# A minibinder for an anti-sigma factor antagonist

The target is the anti-sigma factor antagonist from a Pseudonocardiales bacterium.

Target sequence: MTPPSRRRQSAPGCGHEVPLRALPSIVAGVNSAYPDIVGVQVAEHGPDTRVVTVTGEVDALTAHQLSTVLTAQLDVARLVVVSLDGVQFLASAGLRVLFEVNELAARHDRHLWLVCNSPAATRTLETAGLWEHFTFADTVPDALNNSS

Starting binder: NNKERFRKLFIAFMKAAARSDTASDELFDRILEIMIEFIPAFEDFFDNDDDDAIEDALEEVYEALEDIKEQYF

All structures and changes in binding described here come from computation, not experiment.

## Around the target's Phe99

Q: True or false: I11S, K15R and D25N together strengthen binding to the target.

A: False; predicted binding gets weaker. In the starting binder, Ile11 rests on the target's Phe99 and His133, Lys15 lies against Phe99 and Glu103, and Asp25 forms a salt bridge with Arg96. The variant cannot be placed reliably. Losing a hydrophobic side chain or the charge pair could be responsible.

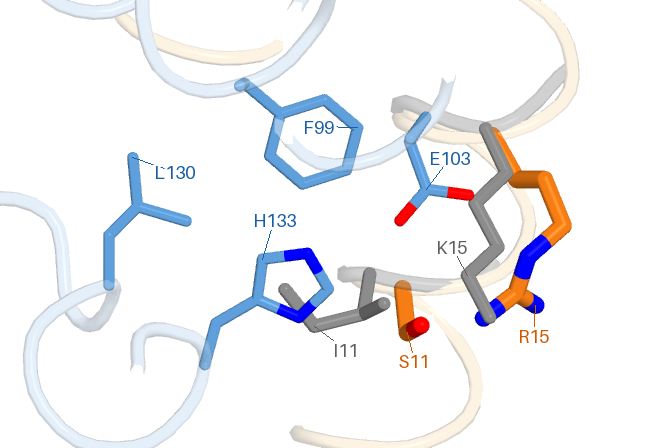
K15R and I11S overlaid on the earlier pose near target Phe99, Glu103 and His133, with old side chains gray, new ones orange and target residues blue. Each close-up shows one of several predicted models, with close polar atoms joined by dashes; the text goes by what most predictions agree on, which may be fewer bonds.

Q: Does binding get worse or better with the M14Q variant?

A: Worse, the prediction says. Met14, on binder helix 1, lies against the target's Phe99 and Leu130, and with glutamine no dependable binding mode emerges. The side chains are similar in length, so the polar amide probably suits this oily patch poorly.

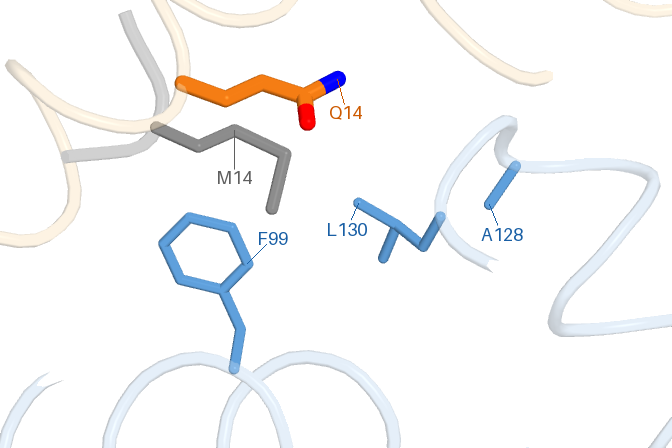
M14Q overlaid on the earlier pose, near target Phe99 and Leu130.

Q: Could you check whether K15R, F28E and I36V give the target a stronger partner than the best design so far?

A: No, a weaker one is predicted, with no clear placement. On binder helix 2, Phe28 covers the target's Leu95, Arg96 and Phe99, while Ile36 meets Thr127. Replacing a ring with a charge on that largely nonpolar surface seems costlier than the two conservative substitutions.

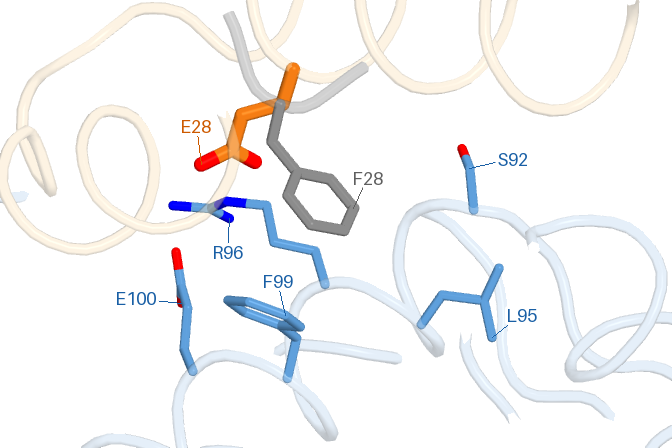
F28E overlaid on the earlier pose, near target Leu95, Arg96 and Phe99.

Q: Is the variant with K15E, D21M and I36R better, worse or the same at binding?

A: Worse, as modelled, and its position is uncertain. Glutamate in place of the binder's Lys15 may repel the target's Glu103, and arginine puts a long, charged group where Ile36 meets Thr127. The binder's loop residue Asp21 has no lasting contact to lose.

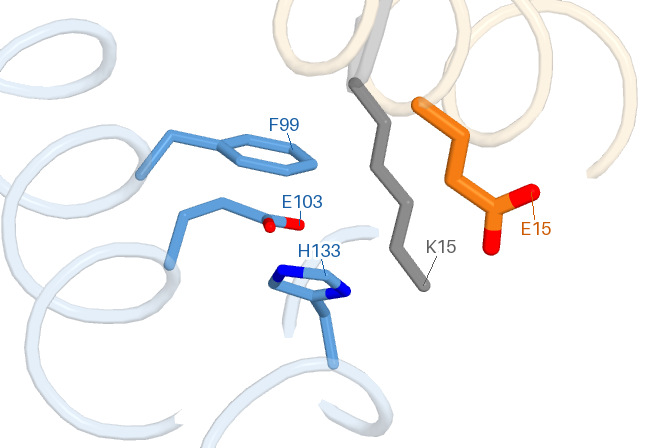
K15E with target Phe99, Glu103 and His133.

Q: Tell me plainly whether combining M14F, K15R and A18L helps or harms binding.

A: It helps greatly in the prediction, and this becomes the best design so far. The binder's Phe14 keeps methionine's contacts with target Phe99 and Leu130, now with an aromatic ring. Arg15 adds a salt bridge to target Glu103. Leu18 settles against target Phe99 and Glu100, whereas alanine only grazes Glu100. Fuller coverage of Phe99 plus a charge pair plausibly explains the gain, though no substitution is isolated.

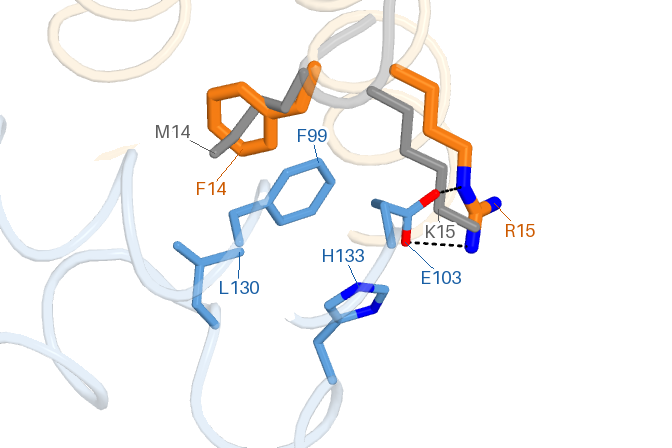
K15R and M14F near target Phe99, Glu103 and Leu130, with the old binder overlaid on the new pose.

## Along both binder helices

Q: Claim: the S24G variant and the best design so far bind about equally. True or false?

A: False; the variant is predicted to bind worse. The binder's Ser24, in helix 2, has no regular partner, and glycine just brushes the target's Arg96. Binder Asp29 gains a hydrogen bond to target Ser92, and binder Ile36 regains contact with Thr127. These contacts do not explain the decline.

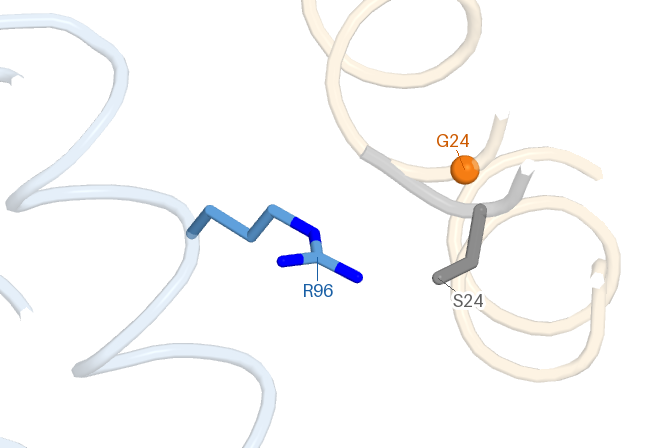
S24G beside target Arg96.

Q: True or false: I11V, F28I and I39A strengthen binding.

A: False; predicted binding gets much weaker, and the placement becomes unreliable. All three binder side chains shrink while staying hydrophobic. Ile39 hardly reaches the target's Gly129, so the likelier cost is at binder positions 11 and 28, where smaller groups may leave gaps around target Phe99.

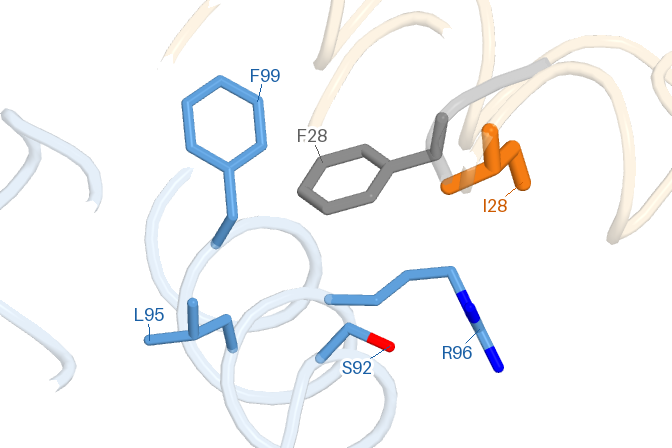
F28I overlaid on the earlier pose, near target Leu95, Arg96 and Phe99.

Q: Does binding get worse or better with F14R, T22Y and F28D?

A: Much worse, by prediction, with no credible docked arrangement. Both binder rings on the target's Phe99, Phe14 and Phe28, give way to charges, which are costly to bury. That probably outweighs replacing the binder's Thr22, a loop residue without a regular partner.

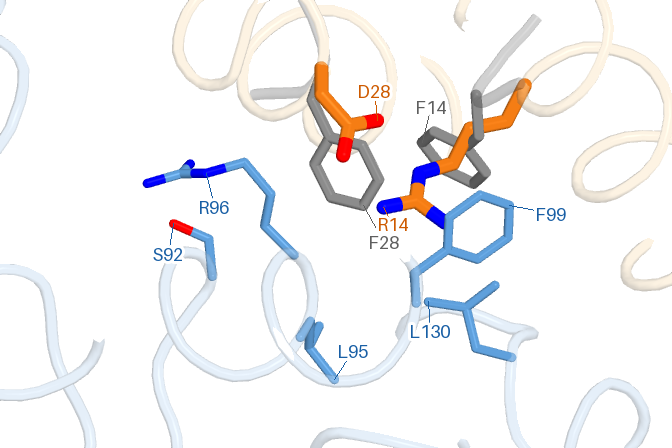
F28D and F14R overlaid on the earlier pose, near target Leu95, Phe99 and Leu130.

Q: Do R7P, L18P and D25E give the target a stronger partner?

A: No, a far weaker one is expected, and it cannot be positioned with certainty. The binder's Arg7 pairs with target Glu132 and hydrogen-bonds to the Gly129 backbone, while Leu18 covers target Phe99. Prolines remove those side chains and may distort helix 1. D25E keeps the charge facing target Arg96 and seems milder.

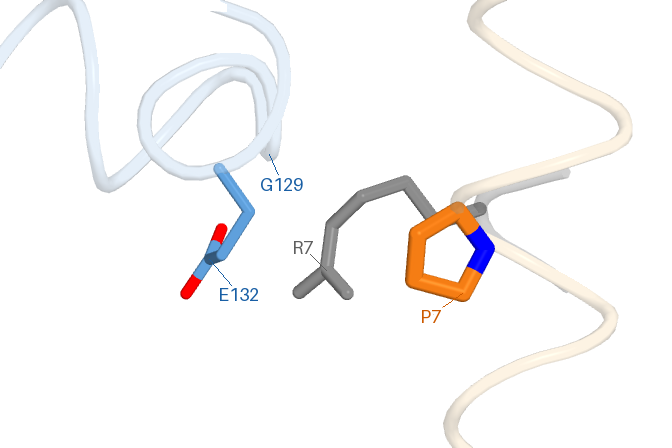
R7P overlaid on the earlier pose, near target Gly129 and Glu132.

Q: Is the variant with R15I, L18M and F28Y better, worse or the same?

A: Much worse in the prediction, which finds no trustworthy complex. All three binder positions border the target's Phe99. Isoleucine cannot make the salt bridge to target Glu103, methionine is more flexible than leucine, and tyrosine brings a hydroxyl to a largely nonpolar site. Any could contribute.

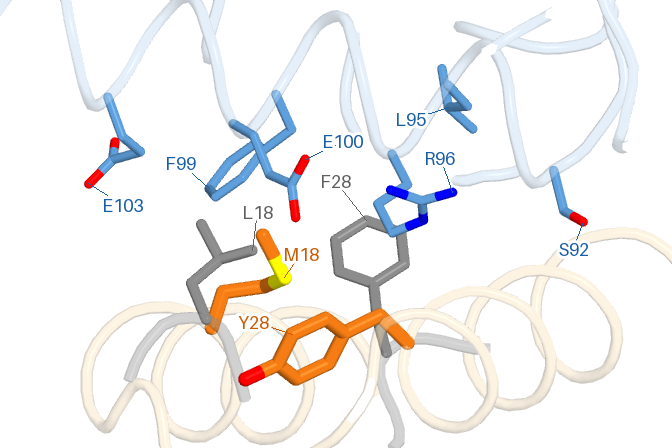
L18M and F28Y with target Leu95, Arg96, Phe99 and Glu100.

## Binder helix 2 and its neighbors

Q: Tell me plainly whether D25Y, L32Q and I36T help or harm binding.

A: They harm predicted binding badly, leaving the placement in doubt. Tyrosine cannot keep binder Asp25's salt bridge to target Arg96. Polar groups also replace the binder's Leu32, against target Ser92 and Leu95, and Ile36, against Ala128. This variant cannot separate those effects.

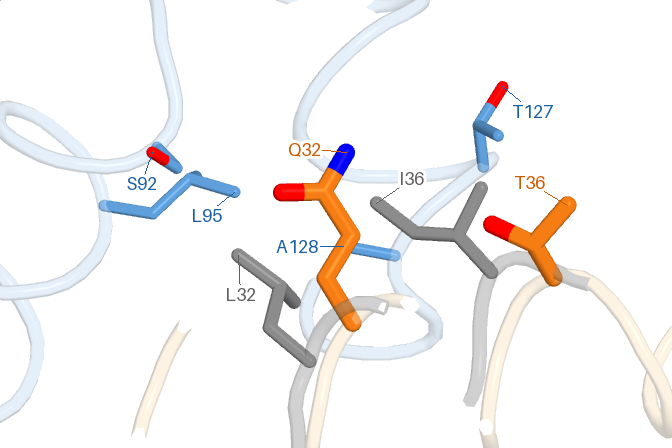
L32Q and I36T overlaid on the earlier pose, near target Ser92, Leu95 and Ala128.

Q: Claim: I36T alone leaves binding about the same. True or false?

A: False; predicted binding improves, and I36T is carried forward. Isoleucine rests on the target's Ala128, whereas threonine only skims Thr127. The binder shifts, bringing its Phe42 against target Gly129 and its Glu43 against Glu126, while its Met35 leaves Gly129. The new seating may explain the gain. The previous variant's loss therefore more likely comes from D25Y or L32Q.

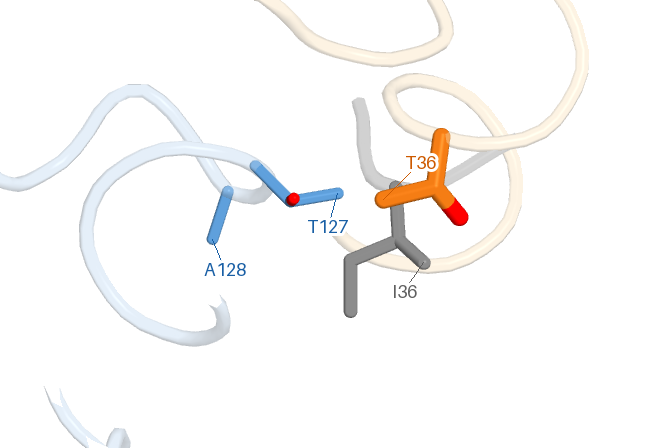
I36T near target Thr127 and Ala128.

Q: True or false: I11Q, L32Y and A41N strengthen binding.

A: False; computed binding gets far weaker. The binder's Tyr32 keeps leucine's contacts with target Ser92, Leu95 and Ala128, and Asn41, like alanine, scarcely meets Thr127. The visible loss is at binder position 11, where glutamine only grazes target Phe99 and His133. That suggests a need for hydrophobic bulk there, although tyrosine may also fit poorly.

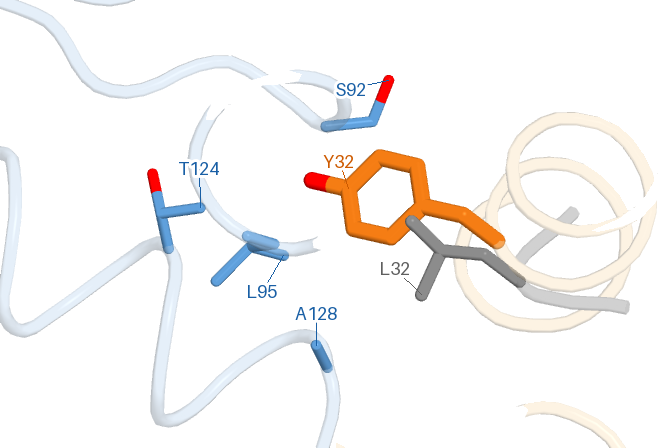
L32Y with target Ser92, Leu95 and Ala128.

Q: Does binding get worse or better with S24F, E26K and E43R?

A: Far worse, as modelled, with no reliable binding mode. Of these binder residues, only Glu43 makes steady contact, touching target Glu126 and lying near Glu132. Arginine would seem to suit those acidic neighbors, so the contacts leave this result unexplained.

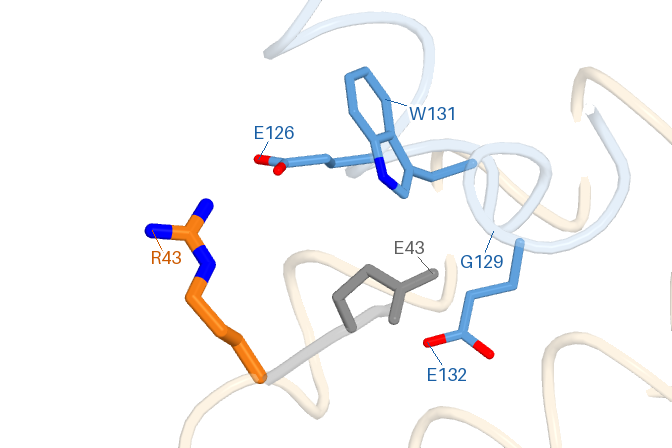
E43R overlaid on the earlier pose, near target Glu126 and Glu132.

Q: Do I11Q, D25N and E43S give the target a stronger partner?

A: No, a much weaker one is predicted, and its placement is unresolved. The binder gives up Ile11's hydrophobic surface on target Phe99 and His133, the charge pairing Asp25 with target Arg96, and Glu43's reach toward target Glu126. A polar residue at position 11 again accompanies a loss, though never in isolation.

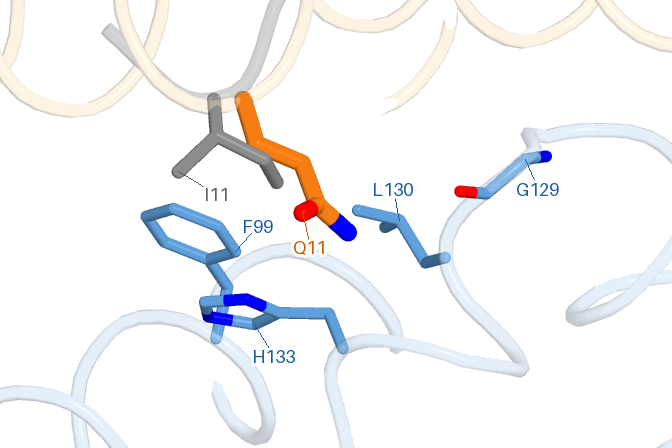
I11Q overlaid on the earlier pose, near target Phe99 and His133.

Q: Is the variant with D25Q, E33D and M35R better, worse or the same?

A: Better, by prediction, and all three substitutions are kept. The binder's Gln25 gives up the salt bridge but lies against target Ala93 and Arg96. Arg35 retains methionine's contact with target Ala128 and hydrogen-bonds to the backbone of Thr127 and Ala128. Binder position 33 stays out of contact.

The binder shifts again: its Leu18 reaches target Glu103, its Arg7 loses the backbone hydrogen bond, and its Phe42 and Glu43 lose their recent contacts. Arginine suits the free carbonyls at a helix end, so Arg35 is a plausible, unproven source of the gain.

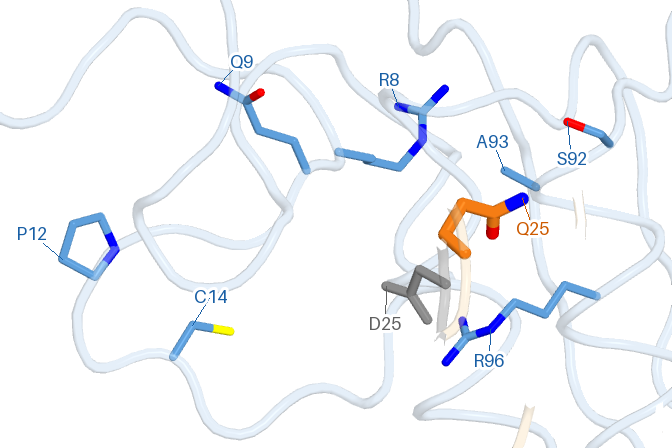
D25Q with target Ser92, Ala93 and Arg96.

## Around the target's Arg96

Q: Tell me plainly whether S24G, Q25E and F28W help or harm binding.

A: They harm it, in the prediction. The binder's Glu25 restores a salt bridge to target Arg96 but leaves Ala93, and Gly24 loses serine's faint touch on Arg96. Trp28 keeps phenylalanine's contacts, reaches target Leu130 and hydrogen-bonds to Ser92. The larger ring may strain the fit, but the contacts alone do not account for the loss.

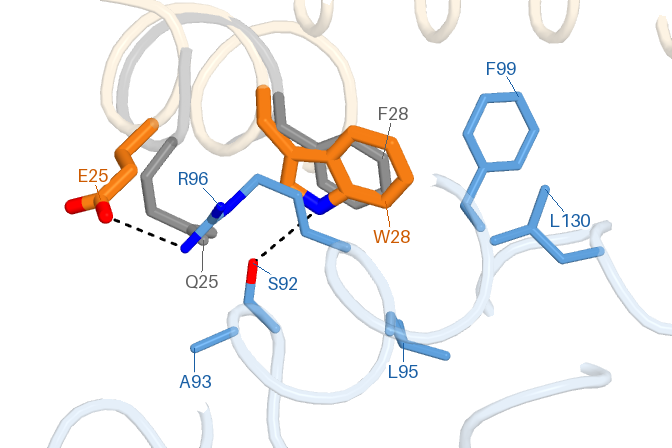
F28W and Q25E with target Ser92, Leu95, Arg96 and Phe99.

Q: Claim: the variant with S20A, S24G and T36A binds about as well as the best design so far. True or false?

A: False; it is predicted to bind better and is carried forward. Binder positions 20 and 36 have no lasting contact before or after, and position 24 still just brushes target Arg96. The binder's Arg35 gains contact with target Gly129, hinting at an indirect effect. S24G alone lowers predicted binding in an earlier design, so it cannot simply be credited here.

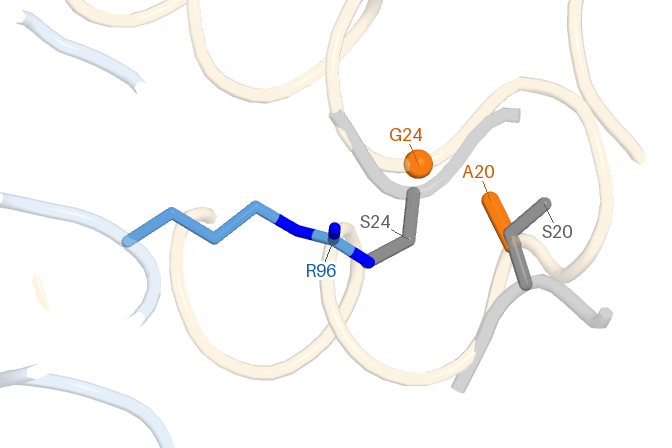
S24G and S20A, with target Arg96.

Q: True or false: R15E, L18Y and F28M strengthen binding.

A: False; predicted binding gets much weaker, with no dependable placement. Glutamate at binder position 15 swaps attraction to target Glu103 for likely repulsion. Tyrosine may crowd the site Leu18 fills beside target Phe99 and Glu100, and methionine lacks the flat ring that Phe28 lays on target Leu95, Arg96 and Phe99.

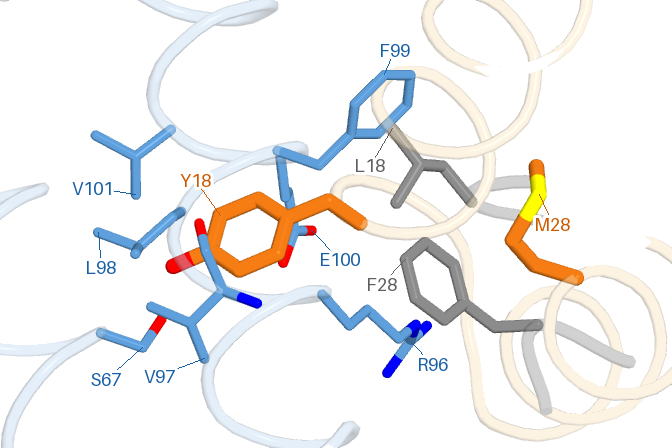
L18Y and F28M overlaid on the earlier pose, near target Arg96, Phe99 and Glu100.

## The whole interface

The best design overall carries M14F, K15R, A18L, S20A, S24G, D25Q, E33D, M35R and I36A. It is predicted to bind far better than the starting binder, with a confidently modelled interface.

Final binder: NNKERFRKLFIAFFRAALRADTAGQELFDRILDIRAEFIPAFEDFFDNDDDDAIEDALEEVYEALEDIKEQYF

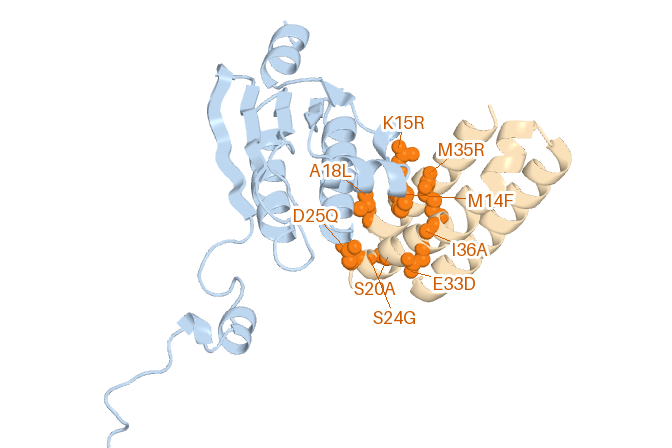
The final complex, with the target pale blue, the binder pale orange and side chains that differ from the start as orange spheres.

The predictions favor hydrophobic cover for the target's Phe99 and its neighbors Leu95, Leu130 and His133, supplied by the binder's Ile11, Phe14, Leu18, Phe28 and Leu32. Around that core, they favor binder Arg15 paired with target Glu103, Gln25 against target Ala93 and Arg96, Asp29 hydrogen-bonded to target Ser92, and Arg35 on the backbone of target Thr127 and Ala128. Binder position 36 can be small, and a salt bridge to target Arg96 appears dispensable.

The predictions disfavor polar or charged residues at binder positions 11 and 14, an acid at 15, prolines in helix 1, and every replacement tried for Phe28 or Leu32. Most of this evidence comes from combined substitutions, so it supports the overall pattern more firmly than any single choice.